Side-chain replacements in a minibinder against an Aeromonas DUF2787 domain-containing protein

The binder covers a mostly helical surface of the Aeromonas DUF2787 domain-containing protein, along with neighbouring strands and loops. Leucines and aromatic side chains lie there among both acidic and basic groups.

Target sequence: MTPSKPLQALFTKIIGSYPDATALTLNFRSPDYSADTGGYRPVEIRLEKRAGSWGMAYVTEFTYLGGELVKDLDFDFNAGLASQLWCGERPLATTMDLYRLWERNFLDYHRMEVYRLKITPE

Starting minibinder, 77 residues: DREFRRLMRDLLPLLAYVIAEAIAAIEAFAASRGASGRRRREILEEIYYLLFLIETALNSIAAAILFYRERQRRRRQ

In silico complex, binder last:
């Protein structure tokens, strides 16, 4: 899976700030997101360095279910699987239309500056 | 503006395609009353996938409209 050029640029900038890391977990959170009002759903992206090269391990979007924050949409690039809250797992290749739309939407929200980003290096 | 028109050019045909697919899947579910529970569940899962895809596309369109309005506001100032 190859991220779009804007997403690659975002990752390159972040990776450059952590030269000793071999994995990065990126948490994008909107301060206004709540179970009562909704809003911009939280996103977690994991990047892993393998054989000198960085790649995406997974992308997860969360939602509230009964007041609890749960995984709603998950693209697992290492396993080649995608899943949605009320559906089982599907081969990642069968969901690429959804991933591309999701990625465009996420990048729009990032450009709108709706997220606060927390980076956890390893 | 050129960026806005390009985004809408990309999104509208995809949205139209997915909506047509969702309608077909809903019709297939309605026609499946005598089918097995497994087959009906498979059709429902496809409907759910397509509805989520529609929601995502609509969110992208909404974001594009907000970018367009923000650029217009900045130009007036």
């Amino acid at each position: 899976m190859t991220p779009s050029k804007p997403l690659q640029a975002l990752f390159t900038k972040i990776i450059g700030s952590y030269p000793d890391a071999t994995a990065l977990t990126l948490n994008f959170r909107s301060p206004d997101y709540s179970a009562d009002t909704g809003g911009y759903r939280p996103v977690e992206i994991r990047l892993e360095k393998r054989a000198g090269s960085w790649g995406m391990a997974y992308v997860t979007e969360f939602t509230y279910l009964g007041g609890e924050l749960v995984k709603d949409l998950d693209f697992d690039f290492n396993a080649g699987l995608a899943s949605q809250l009320w559906c089982g797992e599907r081969p990642l290749a069968t969901t690429m239309d959804l991933y591309r739309l999701w990625e465009r939407n996420f990048l729009d929200y990032h450009r709108m500056e709706v997220y606060r980003l927390k980076i956890t290096p390893e | 503006d050129r960026e806005f028109r390009r985004l809408m050019r990309d999104l509208l045909p995809l949205l139209a395609y997915v909506i047509a697919e969702a309608i077909a899947a809903i019709e297939a579910f309605a026609a499946s009353r005598g089918a097995s529970g497994r087959r009906r569940r498979e059709i429902l899962e496809e409907i759910y996938y397509l509805l989520f895809l529609i929601e995502t596309a609509l969110n992208s369109i909404a974001a594009a409209i907000l970018f367009y309005r923000e650029r217009q506001r900045r130009r007036r100032q």

The binder meets this surface mainly through its second helix. Each step makes one or two replacements in the parent, the best design so far, and is compared with it. All structures, and all gains, losses and neutral effects, are computational estimates rather than measurements.

Step 1. Problem: What does F52K, in the binder's second helix, do? Solution: It is predicted to boost binding greatly and is carried forward. F52 lies against target D72, L73 and L98. Lysine keeps the L98 contact and forms a salt bridge with D72, while binder Y48 gains a backbone hydrogen bond to target Q84. Giving the aspartate a charged partner appears to outweigh any repulsion from nearby target R41.

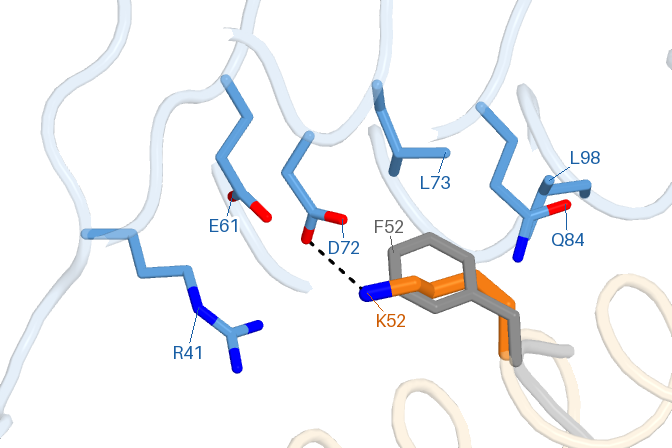
F52K among target R41, D72, L73 and L98, with the old side chain gray, the new one orange and target residues blue. Only one of the repeated predictions is pictured each time, with dashes for its possible hydrogen bonds; the text follows the consensus of the predictions, so the two can differ.

Step 2. Problem: How does T56Q, one helical turn along, compare with the parent? Solution: Predicted binding is stronger, and this design becomes the parent. Like threonine, glutamine rests against target L101 and W102, but it also hydrogen-bonds to target N105, as does binder S60. The longer amide side chain probably helps by reaching a polar partner without giving up the nonpolar contacts.

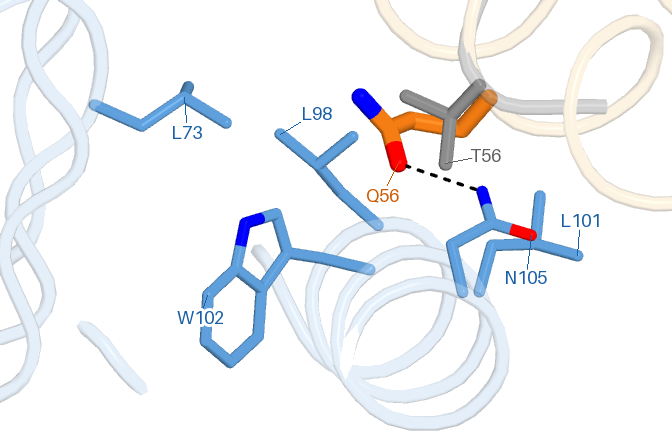
T56Q beside target L101, W102 and N105.

Step 3. Problem: What follows from L14I+Y48T, in the first and second helices respectively? Solution: The design ranks about the same, so the parent stays. L14 touches target L101, whereas isoleucine finds no steady partner. Threonine at 48 loses tyrosine's contact with target W86 but retains C87 and the backbone hydrogen bond to Q84. The lost contacts seem dispensable, although the two replacements are not separated here.

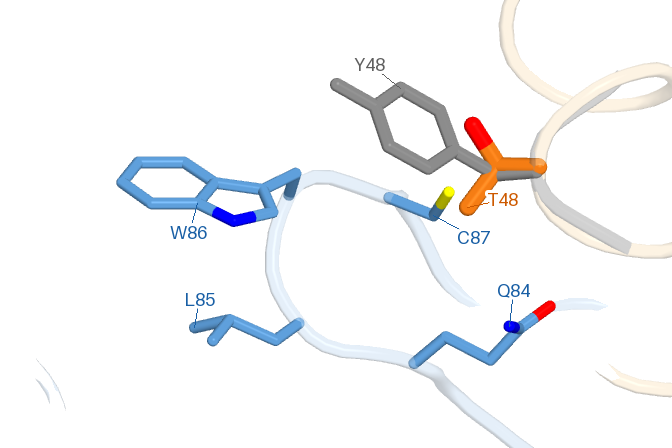
Y48T with target Q84, W86 and C87.

Step 4. Problem: How does L7R, in the first helix, fare? Solution: Predicted binding is essentially unchanged, and the replacement is not kept. Leucine only grazes target R104. Arginine forms a salt bridge with target D108 but also approaches the positive charges of target R104 and R111, so attraction and repulsion may roughly cancel.

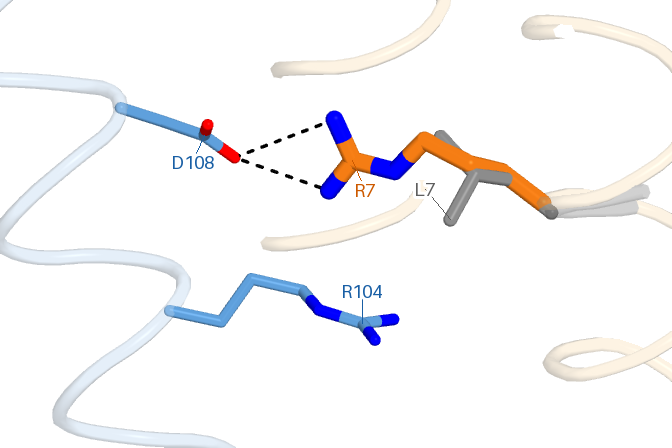
L7R near target R104 and D108.

Step 5. Problem: What is the effect of L53A, in the second helix? Solution: It is predicted to diminish binding sharply, and L53 stays. Leucine sits against target D97 and L98, while alanine scarcely reaches L98 and L101. Hydrogen bonds from binder E45, Y48 and Y49 to target G88, Q84 and D97, respectively, also disappear. New first-helix contacts with target R104 and R111 do not compensate. Leucine's bulk probably helps seat this stretch of the helix.

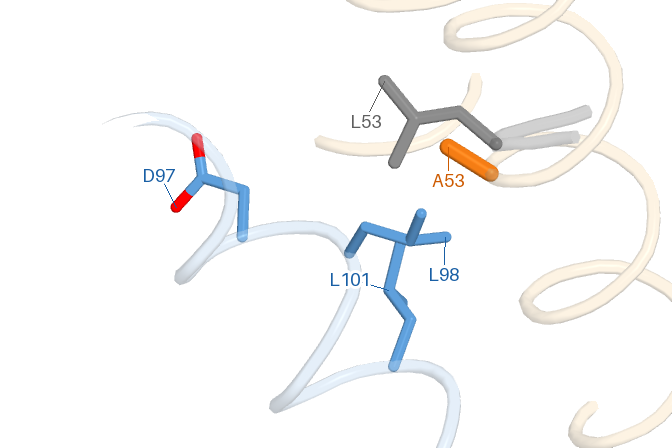
L53A with target D97, L98 and L101.

Step 6. Problem: Where does Y49D+L53M, on successive turns of the second helix, rank? Solution: It ranks far lower, and neither replacement is kept. Y49 spreads across target R90, T95, D97 and L98 and hydrogen-bonds to D97. Aspartate offers only a salt bridge with R90, and binder E46 loses its own bridge to that arginine. Methionine preserves leucine's contacts with target D97 and L98 and adds L101. Elsewhere, binder Y48 loses its bond to target Q84, and binder F67 leaves target D108. Removing the tyrosine looks the likelier cause, but neither replacement is tested alone.

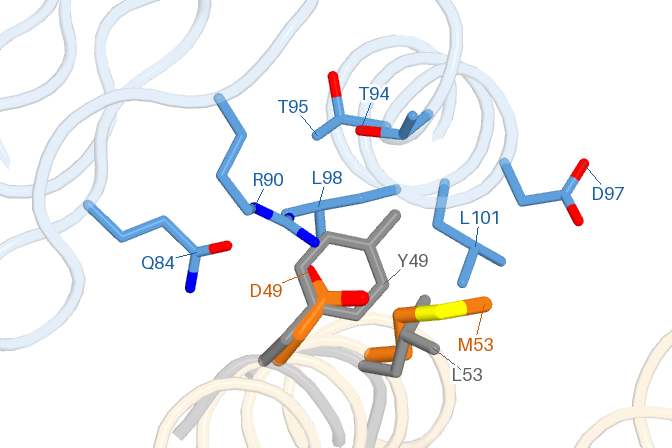
Y49D+L53M among target R90, T95, D97, L98 and L101.

Step 7. Problem: What happens with L7R+L66Y, which alters the first helix and the later part of the second? Solution: The pair is predicted to boost binding, and both replacements enter the parent. Where L7 only brushes target R104, arginine lies against it, despite their like charges, and forms a salt bridge with target D108. Tyrosine at 66 turns leucine's marginal contact with target M112 into closer packing. Since L7R alone is neutral in the same parent, the gain probably comes from the aromatic ring meeting methionine, though it may also depend on R7.

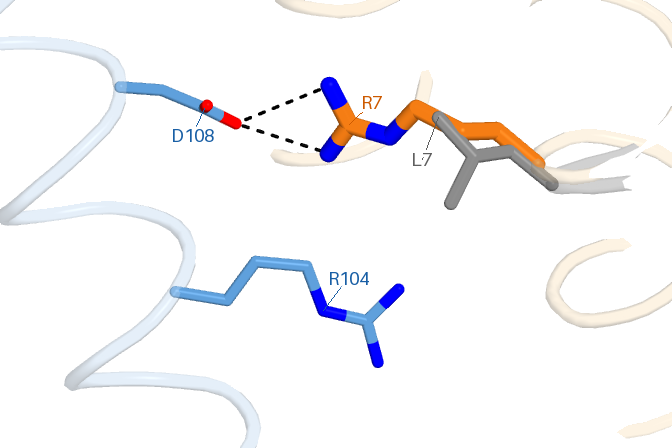
L7R alongside target R104 and D108.

Step 8. Problem: How does N59A, in the second helix, affect the design? Solution: The ranking hardly moves, and N59 is retained. Both asparagine and alanine only skim target N105 and Y109, which suggests that the amide contributes little here.

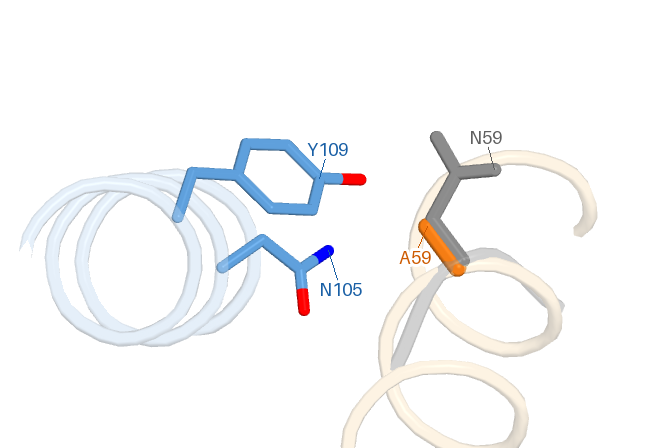
N59A near target N105 and Y109.

Step 9. Problem: What does K52Y do to the parent? Solution: Predicted binding is weaker, so lysine stays. The salt bridge with target D72 and the packing against L73 and L98 give way to glancing contacts. Both aromatic residues tried here rank below lysine, consistent with a preference for positive charge opposite D72.

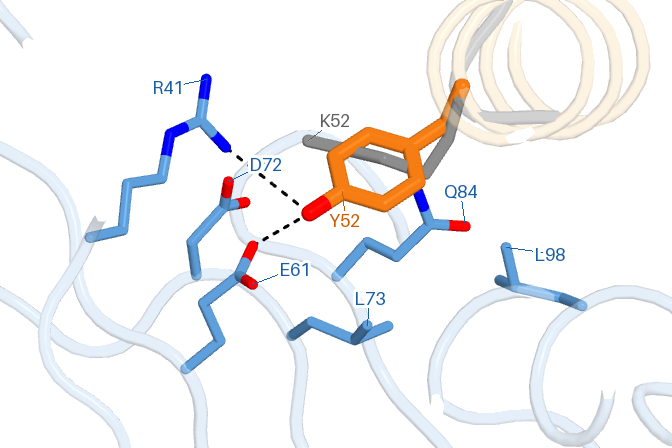
K52Y among target R41, D72, L73, Q84 and L98.

Step 10. Problem: How does N59D, which exchanges an amide for an acid, fare? Solution: It leaves predicted binding about level and is not adopted. Aspartate, like asparagine, lies at the edge of contact with target N105 and Y109, and its charge finds no partner.

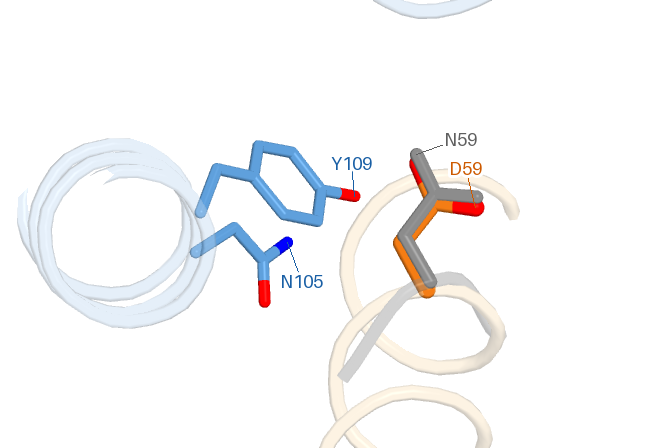
N59D beside target N105 and Y109.

Step 11. Problem: What comes of Y48L, an aromatic-to-aliphatic replacement? Solution: It ranks alongside the parent, which is retained. Leucine reproduces tyrosine's contact with target C87 and the backbone hydrogen bond to Q84, so neither seems to need a ring.

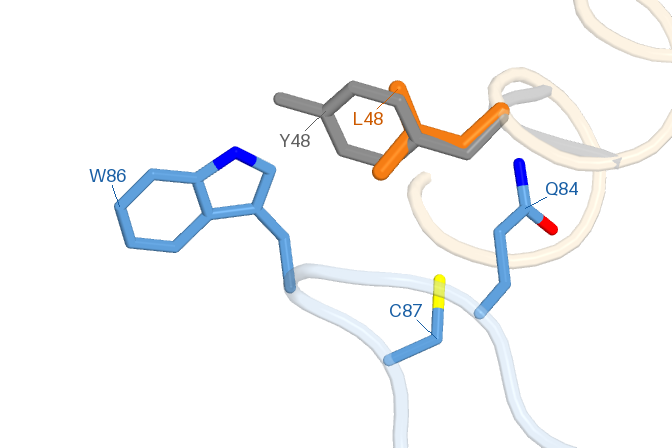
Y48L with target Q84, W86 and C87.

Step 12. Problem: How does E46D+A63Y, at widely separated sites on the second helix, compare? Solution: The combination is predicted to diminish binding and is dropped. Aspartate keeps glutamate's salt bridge with target R90. A63 rests on target D108, whereas tyrosine contacts target Y40, Y109 and M112 and hydrogen-bonds to Y40. Binder E45 gains a backbone hydrogen bond to target R90, but binder S60 loses a hydrogen bond to target N105. The large ring may disturb the local fit, or the shorter acid may pair less well; the contacts do not settle which.

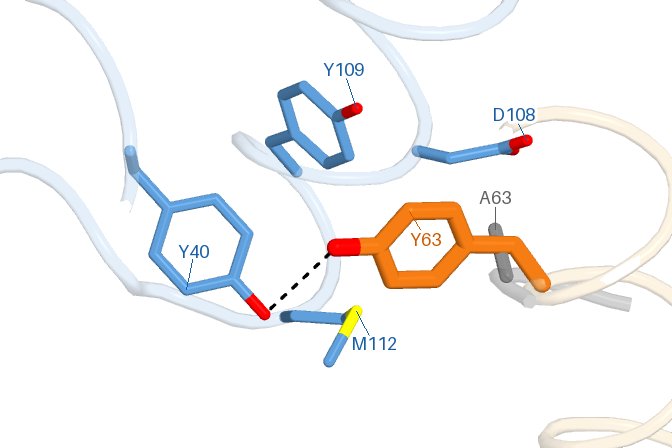
A63Y among target Y40, D108, Y109 and M112.

Step 13. Problem: What is the result of K52R? Solution: Predicted binding is similar, and K52 remains. Arginine makes the same salt bridge with target D72 and the same contacts with L73 and L98, still close to R41. Either long, positive side chain appears to suit this site.

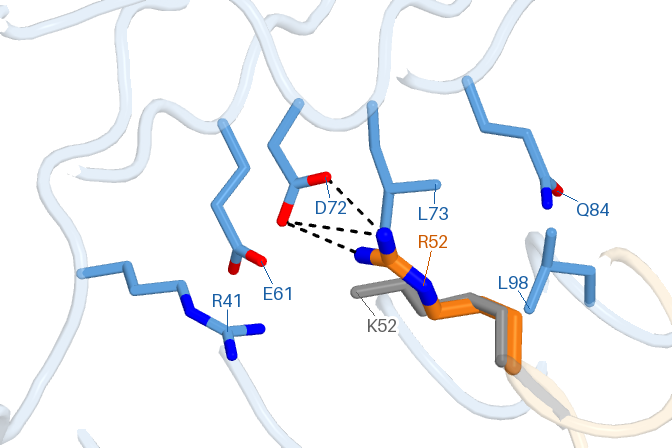
K52R with target R41, D72, L73 and L98.

Step 14. Problem: Where does Y48S, with its small polar side chain, rank? Solution: It ranks about even with the parent and is not carried forward. Serine gives up the contact with target C87, but the backbone hydrogen bond to Q84 persists. Side-chain packing at 48 therefore seems to matter little.

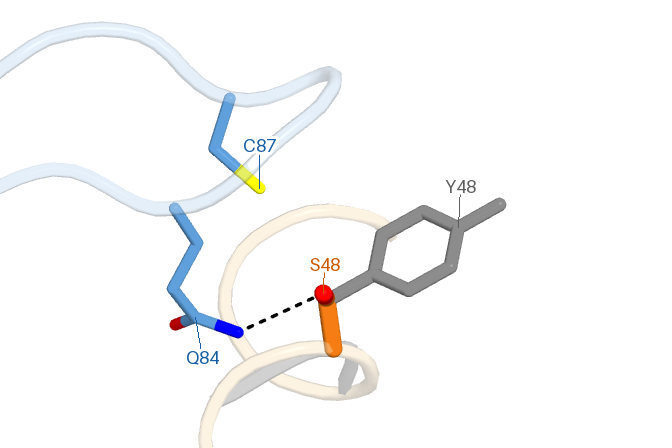
Y48S near target Q84 and C87.

Step 15. Problem: What does Y48F+A63L, both in the second helix, produce? Solution: No clear change in binding is predicted, and the parent stands. Phenylalanine preserves tyrosine's contacts with target Q84 and C87. Leucine keeps alanine's contact with target D108 and adds N105 and Y109, while binder S60 loses its backbone hydrogen bond to N105. The added packing and lost bond may offset each other.

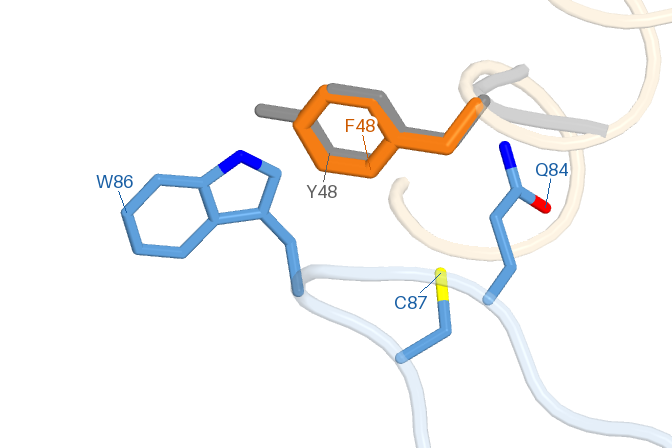
Y48F beside target Q84, W86 and C87.

Step 16. Problem: How does R7K, in the first helix, fare? Solution: Predicted binding holds roughly steady, and R7 stays. Lysine loses arginine's salt bridge with target D108 and its contact with R104, lying near positively charged target R111 instead. As in step 4, that bridge seems to bring little net benefit.

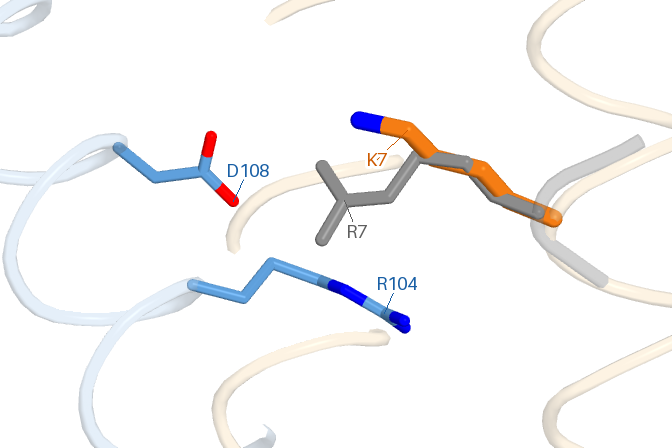
R7K with target R104 and D108.

The best design overall is the one from step 7, L7R+F52K+T56Q+L66Y. It ranks far higher than the start, and its interface is predicted with confidence.

Final sequence: DREFRRRMRDLLPLLAYVIAEAIAAIEAFAASRGASGRRRREILEEIYYLLKLIEQALNSIAAAIYFYRERQRRRRQ

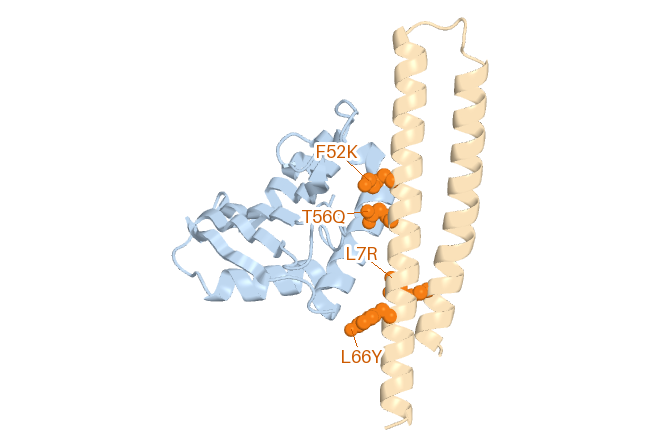
The final complex, with the target pale blue, the binder pale orange and side chains that differ from the start as orange spheres.

The predictions favor an interface carried by the binder's second helix. Position 52 calls for lysine or arginine to pair with target D72 while lying against L73 and L98. Tyrosine at 49 and leucine at 53 cover the region around target D97 and L98. Glutamine at 56 packs against target L101 and W102 and, with binder S60, hydrogen-bonds to N105. Tyrosine at 66, tested only alongside R7, is favored against target M112. Binder E46 and E55 pair with target R90 and R41, and binder F67 meets target D108, R111 and M112, though their individual contributions are untested.

Binder positions 7, 48 and 59 tolerate the replacements tried. The predictions argue against an aromatic residue at 52, alanine at 53, and the combinations Y49D+L53M and E46D+A63Y.